The target is the GrpE protein of Actinoalloteichus: MNCEKEPVNAVFEGTSAGFEPSNHVVGSHADPPAAETAAGAAMDAVLLEQALRERRELIRLCLYALDRARSAGVAERLEEGLASVGVAASRPDGQPFDPTHHEAGGVVTAPQPELAGTVAETEVVGFADRGTALRPPVVIVYSKAADR

The starting nanobody, numbered sequentially like the target, is: QVQLVESGGGLVQAGGSLRLSCAVSGRTFSIKFTGWFRQAPGKEREFVAGISRRGKILYVADSAKGRFTISRDNAKNSVYLQMDSLKPEDTALYYCAAIDRDGYYDADNPSYYDYWGQGTQVTVSS

A model of the two together, with the target as the first chain:
């Protein structure tokens, strides 16, 4: 259930070891290693940006699959894999409803008054990627009978 | 799409019991909340009990609290309303209803329910 399947041996290889072993290259002045280092750093940044973009796309696909999983085992495996790469689930069942971090998908009258204002059930699991919210949980909130 | 069929109504003496069943068919995966409503002659339809998709919400209205129990059998795609200690006031047409809509809903409000059964009559004699 790992959405990150690609081995990384197609590796962003071969750059830092470029032409630095020799300070003098026949036919050219010993151009400062800084020029080759800057070019290598620019290429590394491009490759990192691409990898991060691809990672985000894979996370999106994993969330799509998780939302549609009919097997609890499949959903559990997807969630575990996401957690292992820093994508954490949020299920605030039983906690106070927090409109800053939760999206209310619906309400139902609280069976006891002390439950009013708490999350009755998480309808759609929320996720954060290393602390950055990807989506809030969508929850059903207990309300007071008088508020209805 | 989704079809609901109630059964288990009938005539019963006060203090007796009935178990209503709601058989759900069609796209049952998409259902978010299933509720029981009742409507007595000349009265508005009222929410009696409901159960959420994952079953963490098991609600029973105050008028039925302690007497009615809602439950579900996922293998049979059925929702049940066990009604004990019945009173003449419980006489009504009982409906099963389901919410399938996208977006916000209020489970106590019948206007938010997308599918309705035809109803099953419960009559409680004194």
């Amino acid at each position: 259930m790992n959405c990150e399947k690609e081995p990384v041996n197609a590796v962003f290889e071969g750059t830092s070891a470029g032409f630095e072993p020799s300070n003098h290259v026949v036919g050219s002045h010993a151009d400062p290693p800084a020029a080759e280092t800057a070019a290598g750093a620019a290429m590394d940044a491009v490759l990192l940006e691409q990898a991060l973009r691809e990672r985000r796309e894979l996370i999106r696909l994993c969330l799509y699959a998780l939302d549609r999983a009919r097997s609890a085992g499949v959903a559990e495996r997807l969630e575990e894999g996401l957690a292992s790469v820093g994508v954490a689930a949020s299920r605030p069942d039983g906690q106070p409803f927090d409109p800053t971090h939760h999206e209310a998908g619906g309400v139902v009258t609280a069976p006891q008054p002390e439950l009013a204002g708490t999350v009755a059930e998480t309808e759609v699991v929320g996720f954060a990627d290393r602390g950055t919210a990807l989506r809030p949980p969508v929850v059903i909130v207990y309300s007071k009978a008088a508020d209805r | 799409q989704v079809q609901l069929v109630e059964s288990g109504g009938g005539l019963v003496q006060a203090g007796g019991s009935l178990r209503l069943s709601c058989a759900v068919s069609g796209r049952t995966f998409s259902i978010k909340f299933t509720g029981w409503f009742r409507q007595a002659p000349g009265k508005e339809r009222e929410f009696v009990a409901g159960i959420s998709r994952r079953g963490k919400i098991l609600y029973v209205a105050d008028s039925a609290k302690g007497r009615f129990t809602i439950s579900r059998d996922n293998a049979k795609n059925s929702v049940y309303l066990q009604m004990d200690s019945l009173k003449p006031e419980d006489t009504a047409l009982y409906y099963c209803a389901a919410i399938d809509r996208d977006g916000y809903y209020d489970a106590d409000n019948p206007s938010y329910y997308d599918y309705w059964g035809q109803g099953t009559q419960v009559t409680v004699s004194s």

Every structure and outcome here is a model's prediction, not an experimental measurement.

Problem: Binder Gly55 grazes target Glu121, and binder Tyr104 rests on target Gly106 and Val107. Is Gly55→Arg/Tyr104→Phe a favourable change?

Solution: Yes, it is predicted to be favourable, and both replacements are kept. Each new residue retains its predecessor's contacts, while binder Tyr105 gains a hydrogen bond to target Glu123. The hydroxyl at 104 seems dispensable, but neither replacement can be credited alone.

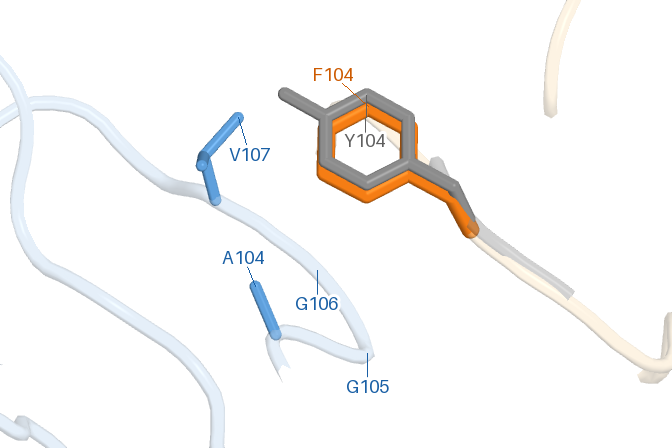
Tyr104→Phe beside target Ala104 to Val107, with the old side chain gray, the new one orange and the target blue. Throughout, dashed lines are the polar contacts of just the one model drawn; the discussion ignores those that don't recur across predictions.

Problem: Binder Phe33 brushes target Val108, while binder Lys56 forms a salt bridge with target Asp93 and a backbone hydrogen bond to Glu121. What is the effect of Phe33→Ala/Lys56→Arg on binding?

Solution: Strongly negative, in the prediction. Neither new residue holds a steady contact, and binder Arg54 loses target Glu121. Arginine may fit poorly despite its matching charge, or the missing ring may have supported the binding loops.

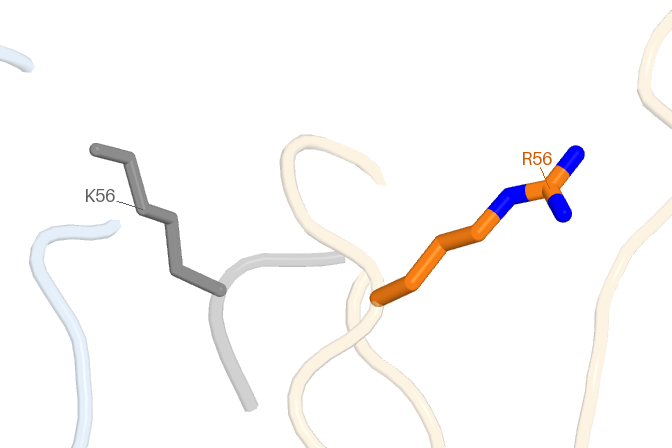
Lys56→Arg, with the old binder overlaid on the new pose and no target residue near enough to draw.

Problem: Binder Ser52 and Asp108 hydrogen-bond to target Glu121 and Thr109, respectively. Is Ser52→Ile/Asp108→Glu deleterious to binding?

Solution: Yes, it is predicted to be severely deleterious. The binder cannot be placed reliably, so its new contacts are unknown. Isoleucine lacks serine's hydroxyl and glutamate is longer than aspartate, and either difference might spoil a short polar contact.

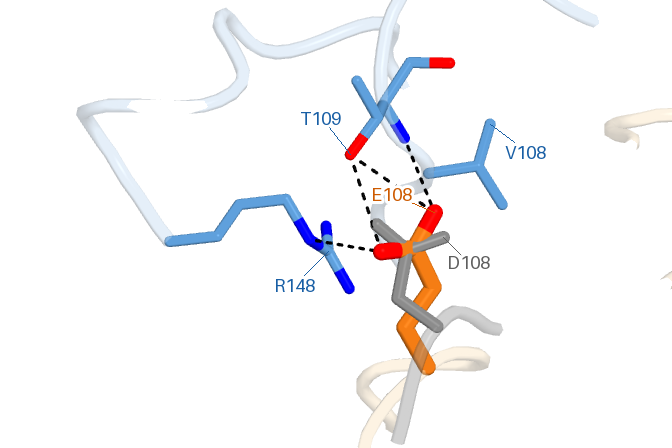
Asp108→Glu with target Val108, Thr109 and Arg148.

Problem: Binder Phe33 lightly touches target Val108, and binder Phe104 lies against target Gly106 and Val107. Does Phe33→Tyr/Phe104→Arg improve binding, or is it a liability?

Solution: It is a large predicted liability. Tyr33 has no stable contact, Arg104 only skims target Val107, and binder Asp106 and Ala107 lose packing. A flexible, charged chain probably substitutes poorly for the flat ring, though Tyr33 may share the blame.

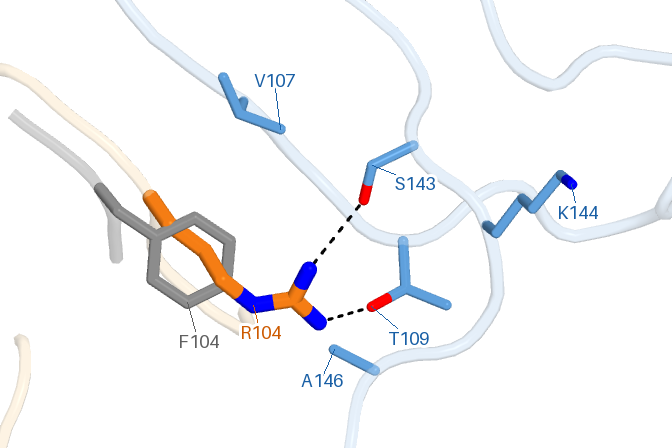
Phe104→Arg, old binder overlaid on the new pose, with target Val107, Thr109, Ser143, Lys144 and Ala146.

Problem: Binder Asp108 hydrogen-bonds to target Thr109. How do you expect Asp108→Asn to affect complex formation?

Solution: Complex formation is predicted to be favoured, and the replacement is carried forward. Asn108 packs against target Thr109 and bonds to both its side chain and its backbone. An amide can donate hydrogen bonds as well as accept them, which likely explains the gain.

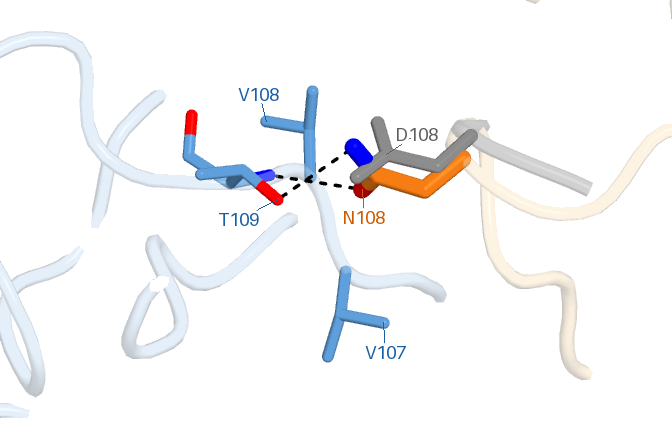
Asp108→Asn with target Val107, Val108 and Thr109.

Problem: Binder Thr34 has no lasting contact with the target. Would you call Thr34→Met favourable for binding?

Solution: The prediction is favourable, making this the best design so far. Met34 makes no steady contact either, but binder Leu58 now meets target Val108 and Ala120, and binder Lys56 trades target Asp93 and Glu121 for the Ala120 backbone. Methionine may act indirectly, repositioning the CDR2 loop that carries both residues.

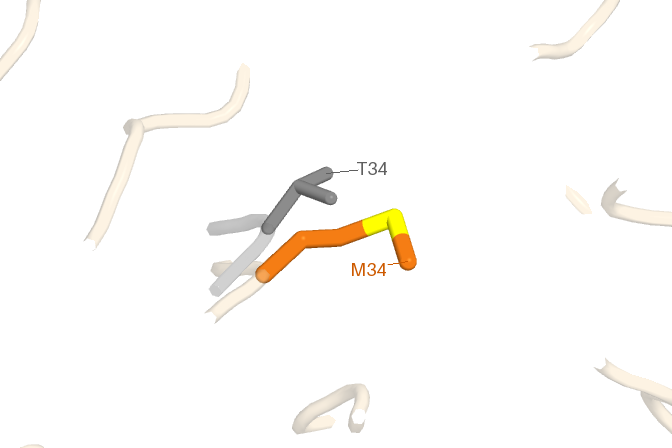
Thr34→Met, with no target residue near enough to draw.

Problem: Binder Arg54 leans on target Glu121. What does Arg54→Ser do to binding?

Solution: Negative, as modelled. Ser54 hydrogen-bonds to target Glu121 and salt bridges form elsewhere, but the Lys56 and Leu58 contacts that the binder gained with Met34 disappear. The added polar contacts apparently do not repay that loss.

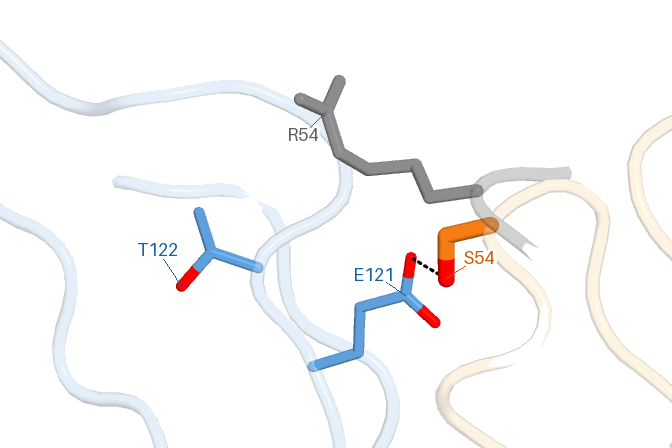
Arg54→Ser with target Glu121 and Thr122.

Problem: Binder Ser52 hydrogen-bonds to target Glu121. Is Ser52→Ala deleterious?

Solution: Yes, predicted binding is worse. Ala52 only grazes target Glu121 and Ile140, and other contacts are unchanged. Because the replacement removes just a hydroxyl, the lost hydrogen bond is the likely cause.

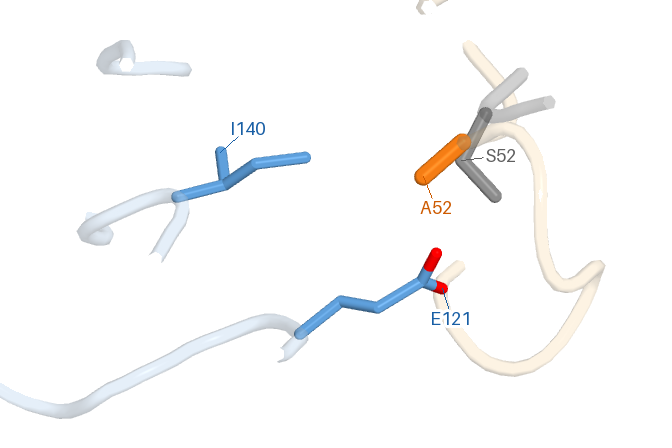
Ser52→Ala with target Glu121 and Ile140.

Problem: Binder Phe104 covers target Gly105, Gly106 and Val107. Is Phe104→Glu an improvement or a liability?

Solution: A liability, by prediction. Glu104 packs against target Gly105 alone, and binder Leu58 loses packing too. Glycines leave the backbone exposed, offering a surface that probably suits a ring better than a carboxylate.

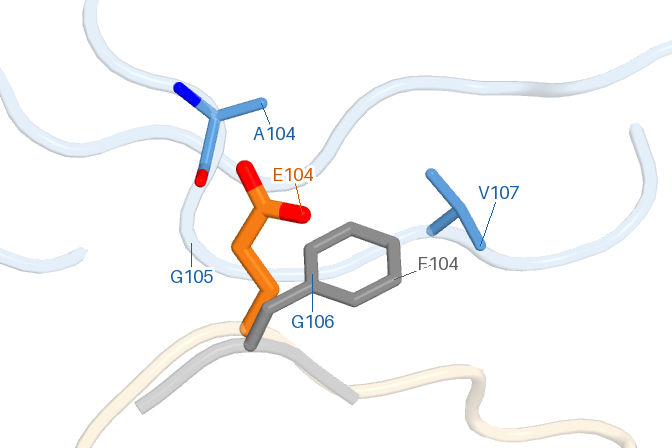
Phe104→Glu with target Ala104 to Val107.

Problem: Binder Arg54 rests against target Glu121, and binder Phe104 against target Gly105 to Val107. What do you predict for complex formation with Arg54→His/Phe104→Asn?

Solution: It is predicted to be disfavoured. His54 still packs against target Glu121 and adds a backbone hydrogen bond, but Asn104 merely brushes target Ala104 and Gly105. Lost packing at binder 104 and Leu58 is a plausible cause, though the two replacements cannot be separated.

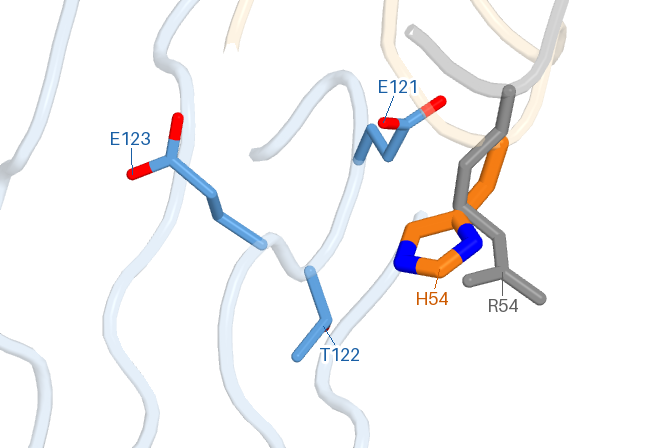
Arg54→His with target Glu121, Thr122 and Glu123.

Problem: Binder Tyr59 and Asn108 both sit against target Val108 and Thr109, with Asn108 also hydrogen-bonding to the threonine. Could you say whether Tyr59→Gln/Asn108→Tyr is favourable?

Solution: It is predicted to be highly unfavourable. The binder shifts, with Gln59 bonding to the target Thr109 backbone and Tyr108 lying against target Arg148. Tyrosine may be too bulky for the amide's place, while glutamine may not replace the ring's packing.

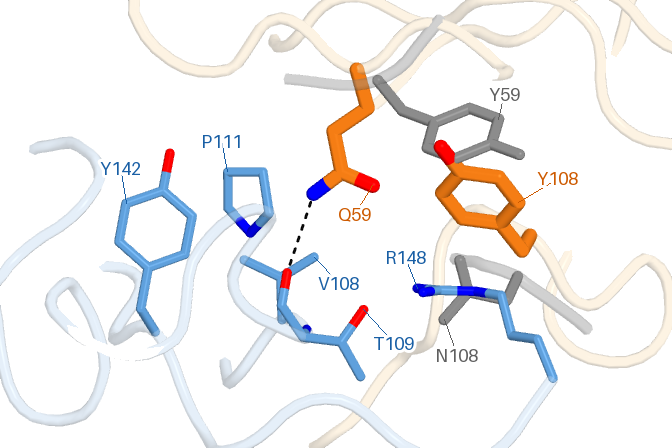
Tyr59→Gln/Asn108→Tyr, old binder overlaid on the new pose, with target Val108, Thr109, Pro111, Tyr142 and Arg148.

Problem: Binder Tyr112 has no persistent target contact. What is the effect of Tyr112→Phe on binding?

Solution: Neutral, as computed, so Tyr112 stays. Phe112 does not engage the target either, suggesting that this hydroxyl matters little to the interface.

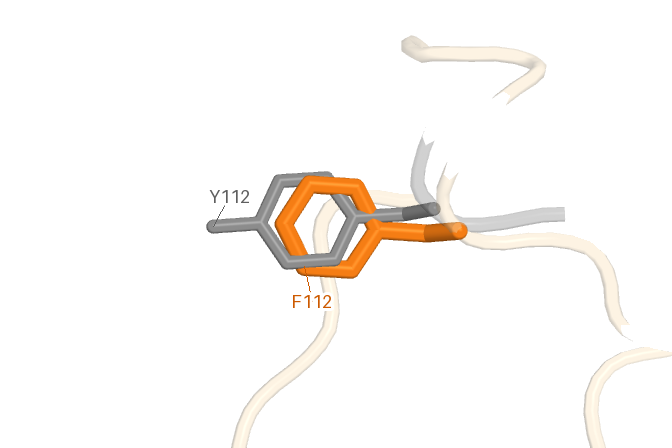
Tyr112→Phe, with no target residue within drawing range.

Problem: Binder Leu58 nestles against target Val108, Ala120 and Ile140. Binder Tyr105 pairs backbone to backbone with target Gly105 and Val107, and also hydrogen-bonds to Glu123. Is Leu58→Phe/Tyr105→Leu deleterious?

Solution: Yes, heavily so in the prediction. Phe58 has no steady contact, Leu105 keeps only the backbone bond to target Val107, and binder Tyr59 loses its packing. Both new residues are hydrophobic, so shape or the missing hydroxyl probably matters.

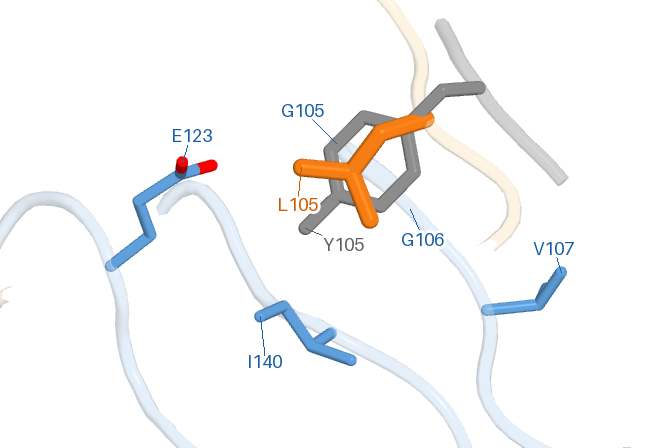
Tyr105→Leu with target Gly105 to Val107, Glu123 and Ile140.

Problem: Besides making those hydrogen bonds, binder Tyr105 packs against target Gly105, Gly106 and Glu123. Does Tyr105→Lys improve binding, or is it a liability?

Solution: It is a major predicted liability. The binder moves, and Lys105 scarcely reaches target Val107. Lysine could in principle pair with target Glu123, but no such bridge appears. The ring likely helps hold the backbone in place for pairing.

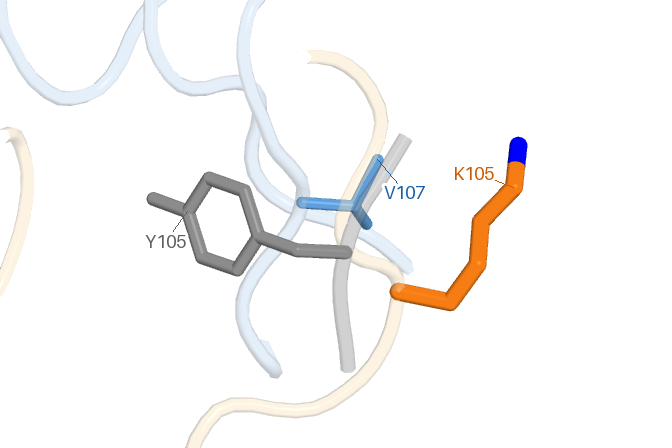
Tyr105→Lys, old binder overlaid on the new pose, with target Val107.

Problem: Binder Lys32 just reaches target Glu123, and binder Arg55 has no steady contact. How should Lys32→Arg/Arg55→Gly affect complex formation?

Solution: Complex formation is predicted to be favoured, and both replacements are kept, restoring the original Gly55. Arg32 forms a salt bridge with target Glu123 and bonds to the Gly105 backbone, while Gly55 remains unengaged. Binder Asp106 and Asn108 pick up target Arg148, although binder Tyr105 loses its bond to Glu123. Arginine's broad charged group may help by joining two target sites, but its contribution is not isolated.

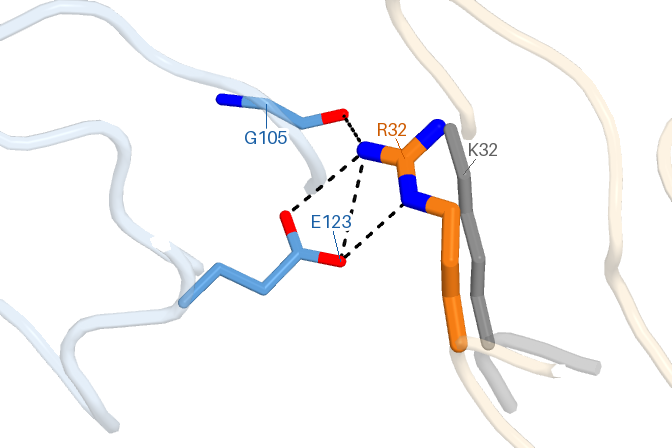
Lys32→Arg with target Gly105 and Glu123.

Problem: Binder Arg54 lies against target Glu121, and binder Tyr59 against target Val108 and Thr109. Is Arg54→Lys/Tyr59→Phe a favourable change?

Solution: It is predicted to be neither favourable nor harmful, and the best design so far stands. Both positions keep their packing and Lys54 bonds to the target Thr122 backbone, but contacts with target Arg148 are lost. Preserving the charge and the ring seems sufficient.

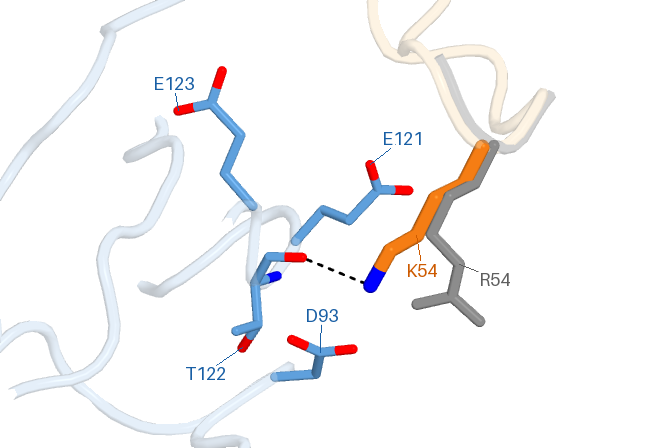
Arg54→Lys with target Asp93 and Glu121 to Glu123.

Problem: Binder Ser52 hydrogen-bonds to target Glu121, and binder Gly103 skims target Gly105. What effect does Ser52→Thr/Gly103→Ala have?

Solution: About neutral, by prediction, so neither replacement is kept. Thr52 retains the bond, presumably through its hydroxyl, and Ala103 still touches only lightly. Extra packing by binder Phe104 may offset lost contacts with target Arg148.

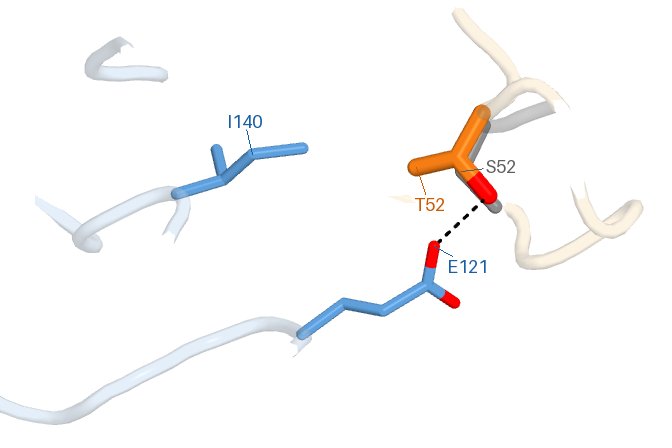
Ser52→Thr with target Glu121 and Ile140.

The best design overall carries Lys32→Arg/Thr34→Met/Tyr104→Phe/Asp108→Asn. It is predicted to bind far better than the start, with a confidently modelled interface.

Its sequence is: QVQLVESGGGLVQAGGSLRLSCAVSGRTFSIRFMGWFRQAPGKEREFVAGISRRGKILYVADSAKGRFTISRDNAKNSVYLQMDSLKPEDTALYYCAAIDRDGFYDANNPSYYDYWGQGTQVTVSS

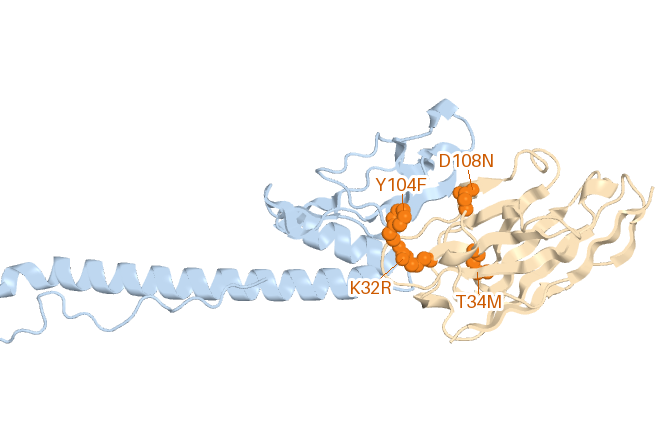
The final complex, with the target pale blue, the binder pale orange and side chains that differ from the start as orange spheres.

The predictions favour a binder that grips two target stretches, Gly105 to Thr109 and Ala120 to Glu123. Along the first, binder Tyr105 and Ala107 in the CDR3 loop pair with the target backbone. Rings at binder 59, 104 and 105 supply packing, and a small amide at binder 108 suits target Thr109.

Along the second stretch, they favour a small hydroxyl-bearing residue at binder 52 and a long, positive one at 54, both facing target Glu121. Binder Arg32 reaches target Glu123, and binder Leu58 fits against target Ala120 and Ile140, apparently helped from a distance by binder Met34.

The predictions argue against charged replacements for the binder's rings at 104 and 105, removing the hydroxyl at 52, and shortening 54 to serine. Changes at binder Phe33 and bulky rings at 58 or 108 also look risky, although that evidence comes only from paired replacements.